# Flavin Reductase-like Domain: A Worked Example in Binder Design

The target is a flavin reductase-like domain-containing protein from Actinomycetes, and the binder is a small helical protein.

Target sequence: MAPTPTPPSVAMPRTIPPPDDFRRVIGHFASGVTVVSTWRDGRPCGTTVSAVSSLSLDPPMLLVCMNERSATARAISASGHFAVNILREDQAATAERFARKGDDKFAGVPICREPGGLPLLVGALATLECRVVREVVGGTHSVFLAEVDRARARAGSPLAYFRGRLGSLDDALWSPTPQRATAREEDR

Starting binder sequence: GDEELKQSLNLRVALELADMGSDFDGLTTLEEIQDMKADVKEAIAEKEEKLEEAKEEGDEEMIYYHSKFIEVANEILEDLDKREAELQS

Co-folded model of the target and the binder:
Amino acid sequence: MAPTPTPPSVAMPRTIPPPDDFRRVIGHFASGVTVVSTWRDGRPCGTTVSAVSSLSLDPPMLLVCMNERSATARAISASGHFAVNILREDQAATAERFARKGDDKFAGVPICREPGGLPLLVGALATLECRVVREVVGGTHSVFLAEVDRARARAGSPLAYFRGRLGSLDDALWSPTPQRATAREEDR
Amino acid sequence: GDEELKQSLNLRVALELADMGSDFDGLTTLEEIQDMKADVKEAIAEKEEKLEEAKEEGDEEMIYYHSKFIEVANEILEDLDKREAELQS
């Protein structure tokens, strides 16, 4: 019985992008900027995260990716809960503060909480309080898959991050005005 | 102008280091600390090479970015050295 012919192999050489090149390329996917927060030993703990994605609407779920060395990530692993604080366009200093190592990141930073709730940053554009349902390791990071227990948003524009640069969205892009006379004033 | 660009680059540096685990207070073993020190030293060496390239090209933005990364990363190394000494005593 003649052997079945093997289909042609389509094999691409494995070329791993250098880290800086990968960072440059993936940075073309514009994102918001968040602070992920939780409790650690009765004190607020948090760090700046941009690797956040909606996951499901029913049930409402999201995911966050955090380096497994992170004290905040380890606090989330232990507590099973975290808040996502989506930052406003005027909170770039907050983003920088929470991206750095520091024992006193929350010193002088207004937080609010309901009884039994998570530490939420005052002034955030939106907050989501989440319960971890699964933690998966990917490379150097943990992916926390979480159900959203509470979500709130305010009026305003987000802090955006694109190709290594901070920015804000122009609110005029959300104005459903049929006339264009006022929308062209910046072009002069 | 220059201040808005520097703020963006400062955040870029901070996010890159946070992505490496610069919030390392959760590390409790000597091996974890030593592994992170090795990773940070490797990143510094890479940025030092890129900094020299940026200087040769006169790329002021990248000179600032790489210099700032090296500055903050060395601060992290000092903190890691301190933690390592504490775990060895």

The structures and the verdicts on binding below are all computed; they reflect how good each interface is predicted to be, and no experiment stands behind them.

## Asp19 to Ser

The first design changes one residue near the end of the binder's first helix. In the parent sequence, here the starting binder, Asp19 hydrogen-bonds through its side chain to the target's His141, while its backbone hydrogen-bonds to the target's Asn67. Serine is also polar, but it is shorter and carries no charge.

The edit is predicted to impair binding, and Asp19 stays. Ser19 keeps the backbone bond to Asn67 but loses the one to His141. The likely reason is that serine's smaller side chain does not replace the aspartate's contact with the histidine.

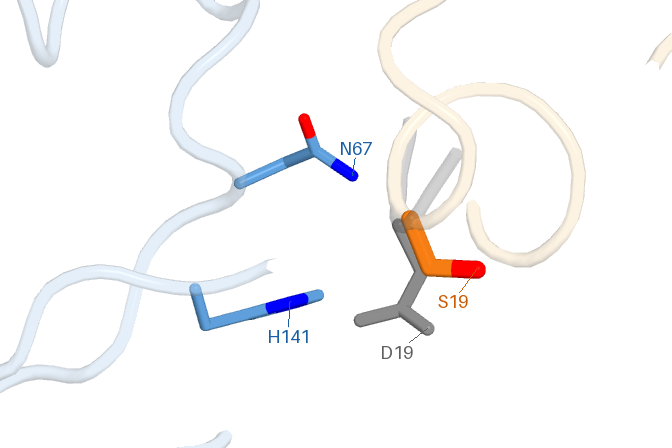
Binder edit Asp19 to Ser, with the old side chain in gray, the new one in orange and the target's Asn67 and His141 in blue. Each close-up shows one of several predicted models, with close polar atoms joined by dashes; some don't hold up in repeat predictions, and the text doesn't count them.

## Arg12 to Lys, Glu16 to Gln, Glu32 to His

This design makes three edits on two helices. On helix 1, Arg12 only grazes the target's Tyr161 and Gly164, while Glu16 packs against the target's Arg23 and forms a salt bridge with it, despite lying near the like-charged Asp20. On helix 2, Glu32 forms a salt bridge with the target's Arg74.

Together the edits are predicted to be severely damaging, and none is kept. The model no longer settles on a trustworthy arrangement of the two proteins, so no new contacts can be read from it. Losing the negative charge opposite Arg74 may contribute, but the design cannot show which edit matters most.

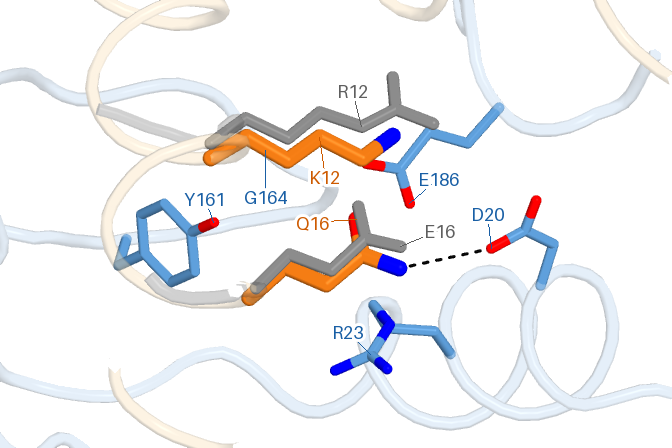
Binder edits Arg12 to Lys and Glu16 to Gln, shown with the target's Asp20, Arg23, Tyr161, Gly164 and Glu186.

## Glu16 to Asp, Phe24 to Leu, Asp25 to Ile

Glu16 again faces the target's Arg23, and its replacement keeps the charge on a shorter side chain. The other two edits fall in the loop after helix 1. There Phe24 packs on the target's Lys101, and Asp25 forms a salt bridge with that same lysine while lying near the like-charged Asp103.

The design comes out far behind its parent in the prediction, so all three edits are dropped. Asp16 keeps both the packing and the salt bridge with Arg23. Leu24 has only slight contact with Lys101, and Ile25 packs on the target's Ala71 and Asp103 instead of pairing with the lysine. A plausible contributor is the loss of a negative charge beside Lys101, though the edits were not tested apart.

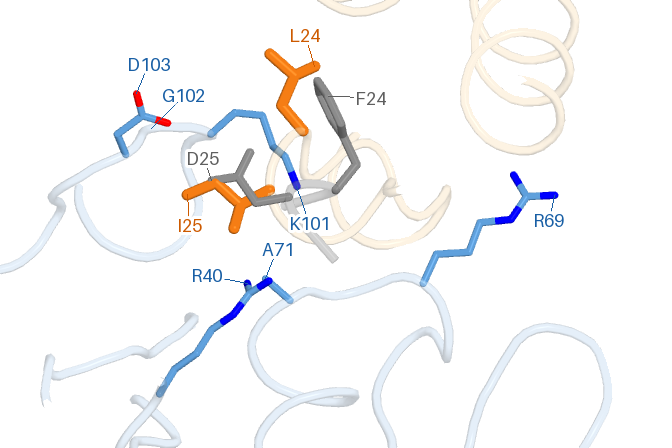
Binder edits Phe24 to Leu and Asp25 to Ile, shown with the target's Arg40, Arg69, Ala71, Lys101, Gly102 and Asp103.

## Met20 to Leu, Asp23 to Glu, Leu27 to Asp

Met20, at the end of helix 1, hydrogen-bonds through its backbone to the target's Arg69. In the loop, Asp23 shares a backbone-to-backbone hydrogen bond with the target's Ala71 and forms a salt bridge with Lys105. Leu27 packs on Arg69.

This combination is predicted to be tolerated, with binding about the same, and the parent sequence is unchanged. Leu20 keeps the backbone bond. Glu23 packs on Ala71 but loses the other two interactions, while Asp27 forms a salt bridge with the target's Arg40. That new charge pair may offset part of what is lost at position 23.

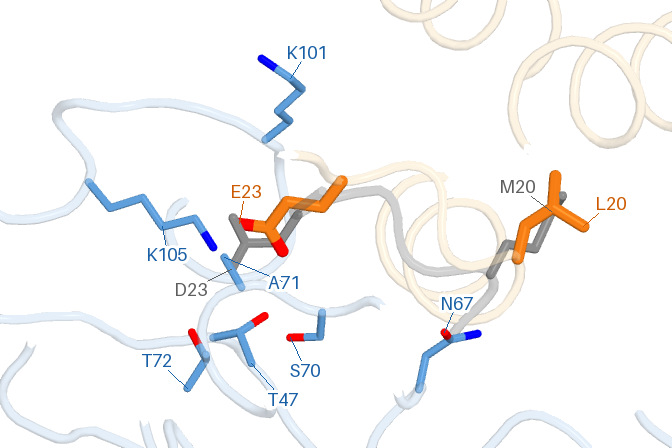
Binder edits Met20 to Leu and Asp23 to Glu, shown with the target's Thr47, Asn67, Ser70, Ala71, Thr72, Lys101 and Lys105.

## Phe24 to Tyr

This single edit returns to the loop, where Phe24 packs on the target's Lys101. Tyrosine keeps the aromatic ring and adds a hydroxyl group.

The edit is predicted to be advantageous, and Tyr24 joins the parent sequence. It packs on Lys101 much as phenylalanine did. The visible gains are next door: the binder's Asp23 now contacts the target's Ser70 and hydrogen-bonds to it, and its side chain also bonds to the backbone of Ala71. The contacts do not explain how the added hydroxyl leads to this.

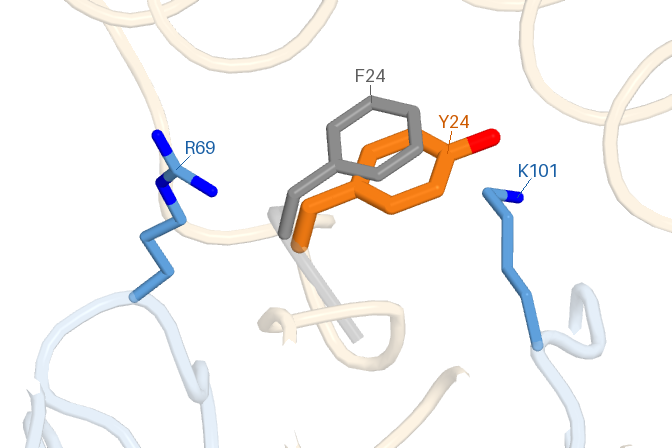
Binder edit Phe24 to Tyr, shown with the target's Arg69 and Lys101.

## Leu15 to Met, Asp35 to Asn, Lys47 to Val

Leu15, on helix 1, packs on the target's Thr48 and Tyr161. On helix 2, Asp35 lies at the edge of contact with Arg69, and Lys47 forms a salt bridge with Asp20.

The design is predicted to bind worse than its parent, and the three edits are set aside. Met15 still packs on Thr48 but no longer on Tyr161. Asn35 remains marginal, and Val47 has no lasting contact, although the binder's Lys50 now pairs with Asp20. Swapping a positive side chain for a nonpolar one opposite Asp20 is a reasonable suspect, but not an isolated cause.

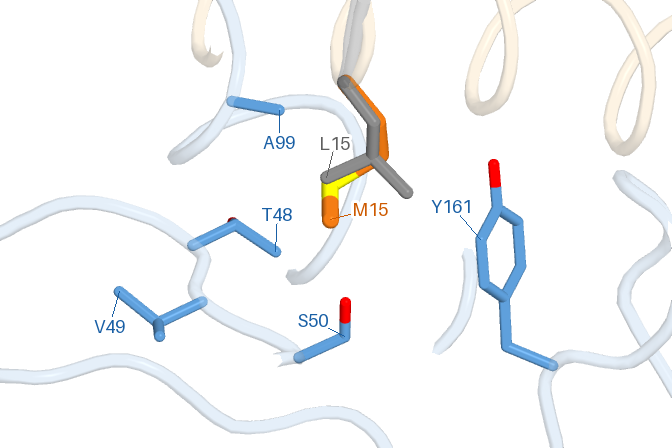
Binder edit Leu15 to Met, shown with the target's Thr48, Val49, Ser50, Ala99 and Tyr161.

## Gly26 to Arg

Gly26 sits in the loop and touches the target through its backbone, which hydrogen-bonds to Arg74. The edit gives this position a long, positively charged side chain.

Predicted binding hardly changes, so the edit is tolerated but not adopted. Arg26 makes no lasting contact, and the binder's Asp23 loses its bonds to Ser70 and to the backbone of Ala71. In exchange, Leu15 packs on the target's Ala99 and Asp25 forms a salt bridge with Arg40. These gains may roughly balance the losses.

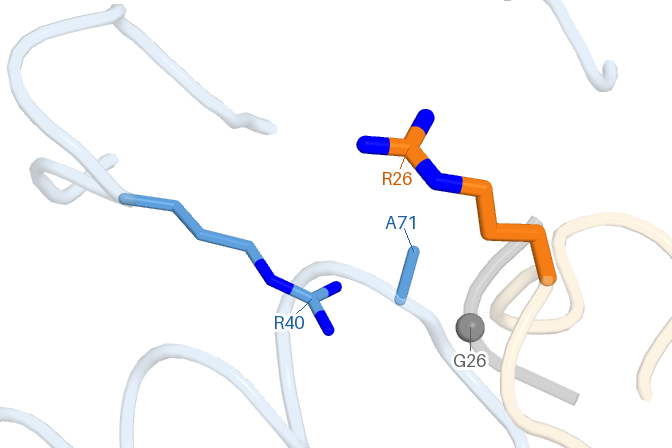
Binder edit Gly26 to Arg, shown with the target's Arg40 and Ala71.

## Glu16 to Val, Ser22 to Val, Asp25 to Asn

Glu16 still pairs with the target's Arg23, close to Asp20. Ser22, in the loop, has slight contact with Ala99 and Lys101, and Asp25 forms a salt bridge with Lys101.

The prediction puts this design behind its parent, which stands. Val16 still packs on Arg23 without the charge pair, Val22 is marginal, and Asn25 packs on Ala71. Nearby, the binder's Gly26 and Leu27 lose their contacts with Arg74 and Arg69. Uncharged asparagine cannot form a salt bridge with Lys101, which may account for part of the decline.

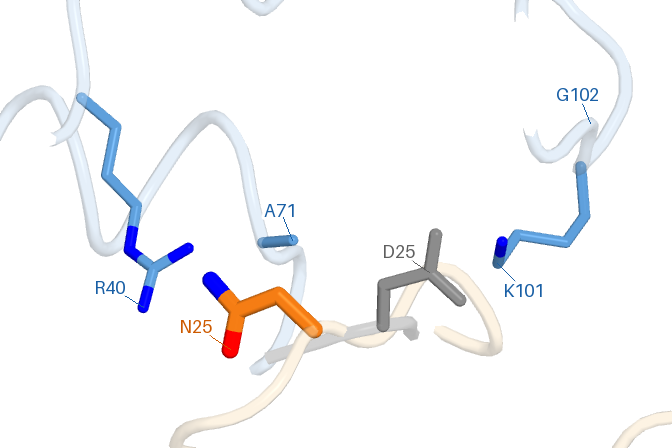
Binder edit Asp25 to Asn, shown with the target's Arg40, Ala71, Lys101 and Gly102.

## Ser22 to Tyr, Asp23 to Thr

These neighboring edits put a bulky aromatic residue in place of Ser22 and an uncharged one in place of Asp23. Ser22 has only light contact with the target's Ala99 and Lys101. Asp23 is far more engaged, bonding with Ser70, Ala71 and Thr72 and forming a salt bridge with Lys105.

Together they are predicted to be highly damaging, and neither is kept. Neither new residue holds a lasting contact, and contacts made by the binder's Met20, Asp25 and Leu27 disappear too. Threonine cannot supply the charge that pairs with Lys105, a likely part of the problem, though tyrosine's share is unknown.

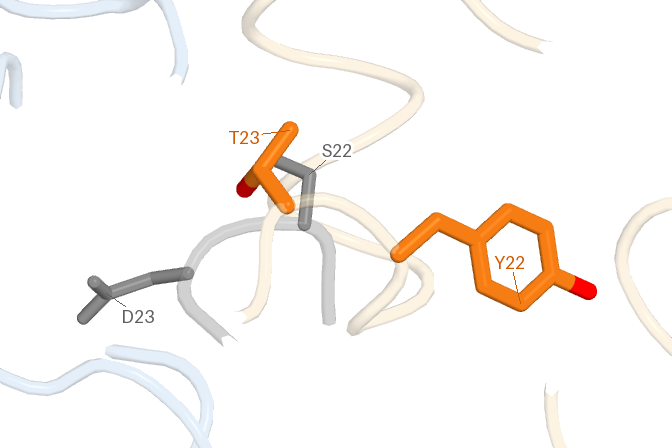
Binder edits Ser22 to Tyr and Asp23 to Thr, with the old binder laid onto the new pose and no target residue close enough to be drawn.

## Leu9 to Met, Met36 to Phe

Leu9, on helix 1, has no lasting contact with the target. Met36, on helix 2, packs on the target's Arg69.

The pair is predicted to improve binding, and both edits enter the parent sequence. Met9 just reaches Gly164 and Arg165, while Phe36 still packs on Arg69. Elsewhere, the binder's Met20 gains a backbone bond to Asn67, and Ser22 bonds to the backbone of Ala99. An aromatic ring suits a positively charged arginine, so Phe36 may help, but the two edits are not separated.

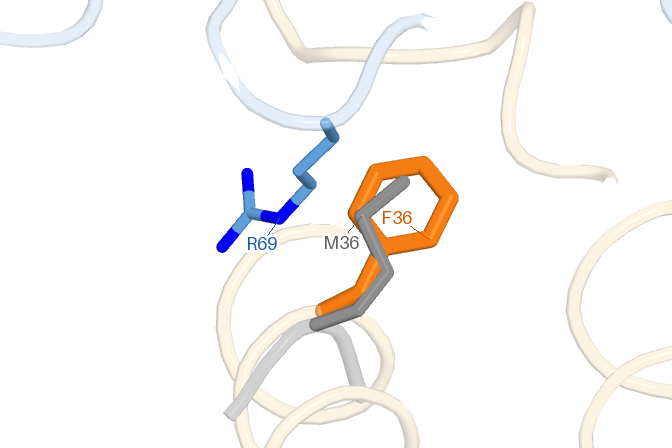
Binder edit Met36 to Phe, shown with the target's Arg69.

## Leu11 to Asp, Tyr24 to Phe, Asp35 to Leu

Leu11, on helix 1, packs on the target's Ala95, Glu96 and Leu166. Tyr24 packs on Lys101, and its edit restores the starting residue. Asp35 is again marginal beside Arg69.

The design falls far behind in the prediction, and the parent sequence keeps its residues. Asp11 loses Ala95 and sits near Glu96, which has the same charge. Phe24 still packs on Lys101, and Leu35 is no better engaged than before. A charged side chain in a partly nonpolar, partly acidic spot is a likely contributor.

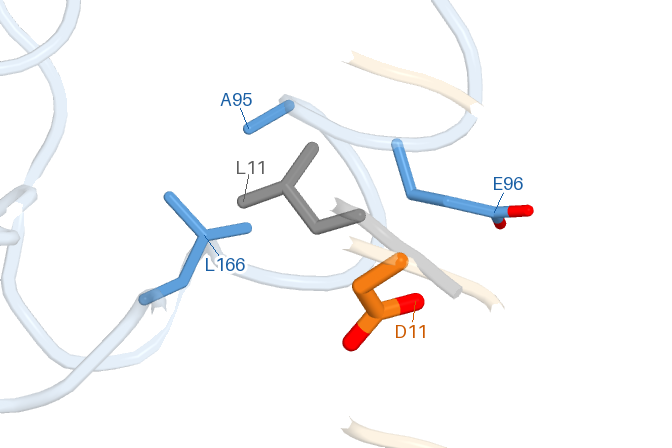
Binder edit Leu11 to Asp, shown with the target's Ala95, Glu96 and Leu166.

## Glu46 to Tyr

Glu46, on helix 2, lies close to the target's Asp20, so two negative charges face each other. Tyrosine removes one of them.

The edit is predicted to be neutral, and the parent keeps Glu46. Tyr46 packs on Asp20 and hydrogen-bonds to it. That chemistry looks more suitable, yet the new contacts bring no clear predicted gain on their own.

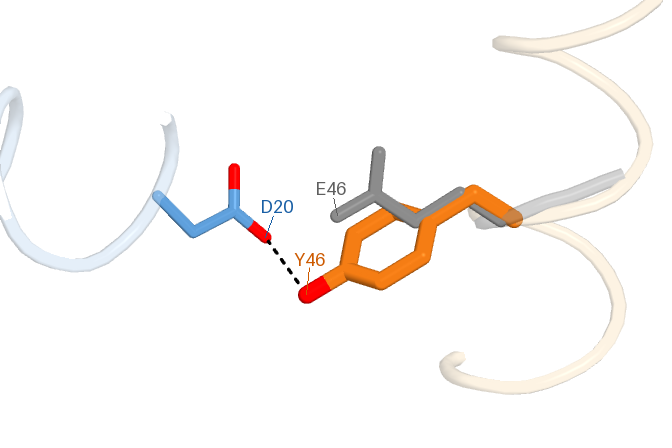
Binder edit Glu46 to Tyr, shown with the target's Asp20.

## Glu61 to Leu, Asp79 to Arg

Both edits fall on helix 3, where each acid forms a salt bridge: Glu61 with the target's Arg165, and Asp79 with Lys101.

The pair is predicted to impair binding badly, and both acids stay. Leu61 only brushes Arg165, and Arg79 lies near Lys101 and Gly102 without pairing. The likely reason is charge, since both salt bridges vanish and Arg79 brings a positive side chain toward a lysine.

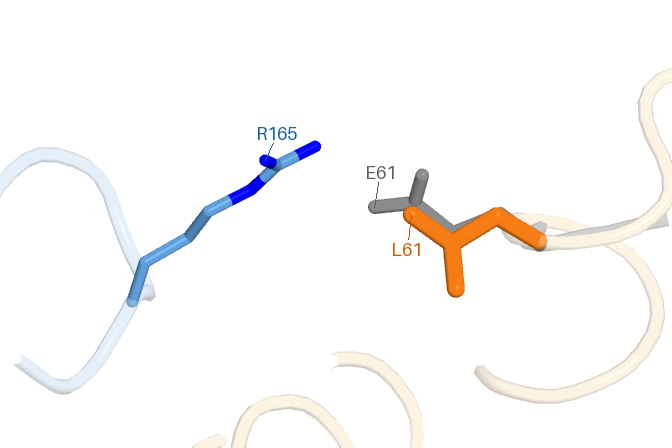
Binder edit Glu61 to Leu, shown with the target's Arg165.

## Glu16 to Leu, Ser22 to Ala, Glu46 to Tyr

Glu16 forms its salt bridge with the target's Arg23 near Asp20, and Glu46 also lies close to Asp20. Ser22 bonds through its side chain to the backbone of Ala99.

This design comes out ahead in the prediction, and all three edits are carried forward. Leu16 packs on Arg23. Ala22 packs on Arg100 and shares a backbone-to-backbone bond with Lys101, and Tyr46 again packs on and bonds to Asp20. Since Tyr46 alone made little difference, the gain probably depends on the other edits or on the combination.

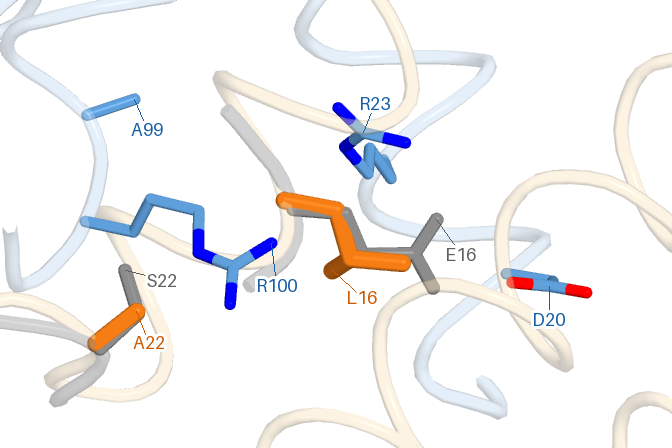
Binder edits Glu16 to Leu and Ser22 to Ala, shown with the target's Asp20, Arg23, Ala99 and Arg100.

## Asp23 to Glu, Phe36 to Tyr

Asp23 packs on the target's Thr47, Ser70 and Ala71, bonds with Ser70, Ala71 and Thr72, and forms a salt bridge with Lys105. Phe36 packs on Arg69. Both edits are conservative: one lengthens an acid, and the other adds a hydroxyl to a ring.

The pair is nevertheless predicted to be severely damaging, and the parent sequence stands. The modelled complex has no dependable arrangement, so the contacts cannot explain the result. Glu23 was tolerated in an earlier combination, which argues against blaming it alone.

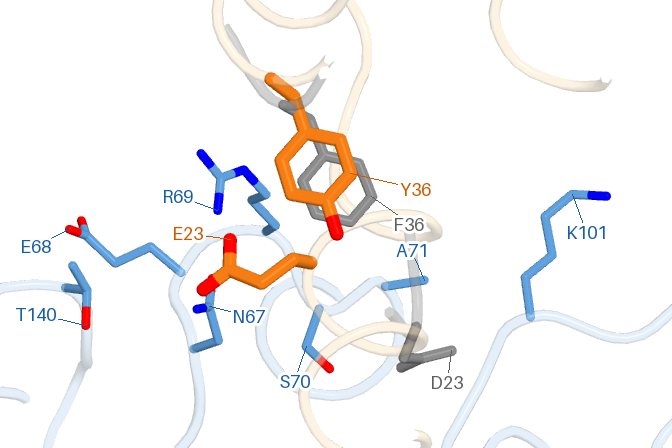
Binder edits Asp23 to Glu and Phe36 to Tyr, laid onto the earlier design's pose, with the target's Asn67, Glu68, Arg69, Ser70, Ala71, Lys101 and Thr140.

## Phe36 to Gln, Asp39 to Lys

Both residues lie on helix 2 and meet the target's Arg69: Phe36 packs on it, and Asp39 forms a salt bridge with it.

The design is predicted to bind much worse, and neither edit is kept. Gln36 has no lasting contact, and Lys39 sets a positive charge near Arg69. Some packing is gained on helix 1, but it does not rescue the prediction. Repulsion at Arg69, where there had been attraction, is a likely contributor.

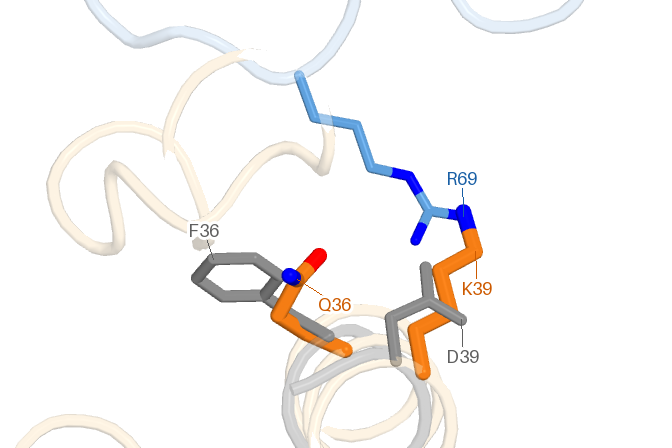
Binder edits Phe36 to Gln and Asp39 to Lys, shown with the target's Arg69.

## The Best Design

The best design is the parent sequence that includes Leu16, Ala22 and Tyr46, together with the earlier Met9, Tyr24 and Phe36. It is predicted to bind far better than the starting binder.

Final binder sequence: GDEELKQSMNLRVALLLADMGADYDGLTTLEEIQDFKADVKEAIAYKEEKLEEAKEEGDEEMIYYHSKFIEVANEILEDLDKREAELQS

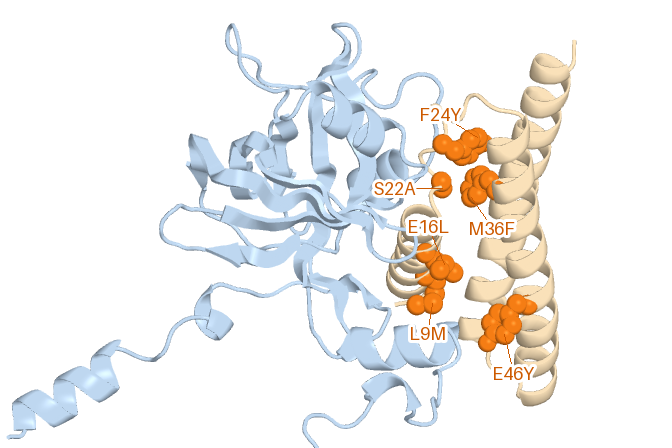
The whole final complex, with the target in pale blue, the binder in pale orange and the side chains that differ from the start as orange spheres.

## What This Target Wants from a Binder

The predictions favor acids opposite the target's many basic residues. In the best design, Asp23 pairs with Lys105, Glu32 with Arg74, Asp39 with Arg69, Glu61 with Arg165 and Asp79 with Lys101. Removing or reversing these charges always accompanied a large predicted loss, though always alongside another edit. Asp25, beside Lys101, also appears worth keeping. Asp23 is the most connected of these residues; glutamate there has a mixed record.

Asp19 has clearer support, because serine alone was unfavorable. Position 24 favors an aromatic residue over Lys101, with tyrosine ahead of phenylalanine in the one direct comparison. Phenylalanine at position 36 suits Arg69, while tyrosine and glutamine there appeared only in losing pairs.

On helix 1, the predictions favor nonpolar residues at positions 11 and 15. Leucine at 16 is promising, but valine there sat in a losing combination, so being nonpolar is not enough by itself. Near the target's acidic Asp20, Lys47 and Tyr46 are suitable partners, although Tyr46 showed no clear benefit alone.

The main things to avoid are an acid at position 11 near Glu96, and positive side chains at positions 39 and 79, which face Arg69 and Lys101. Even small changes at positions 23 and 36 call for caution when made together.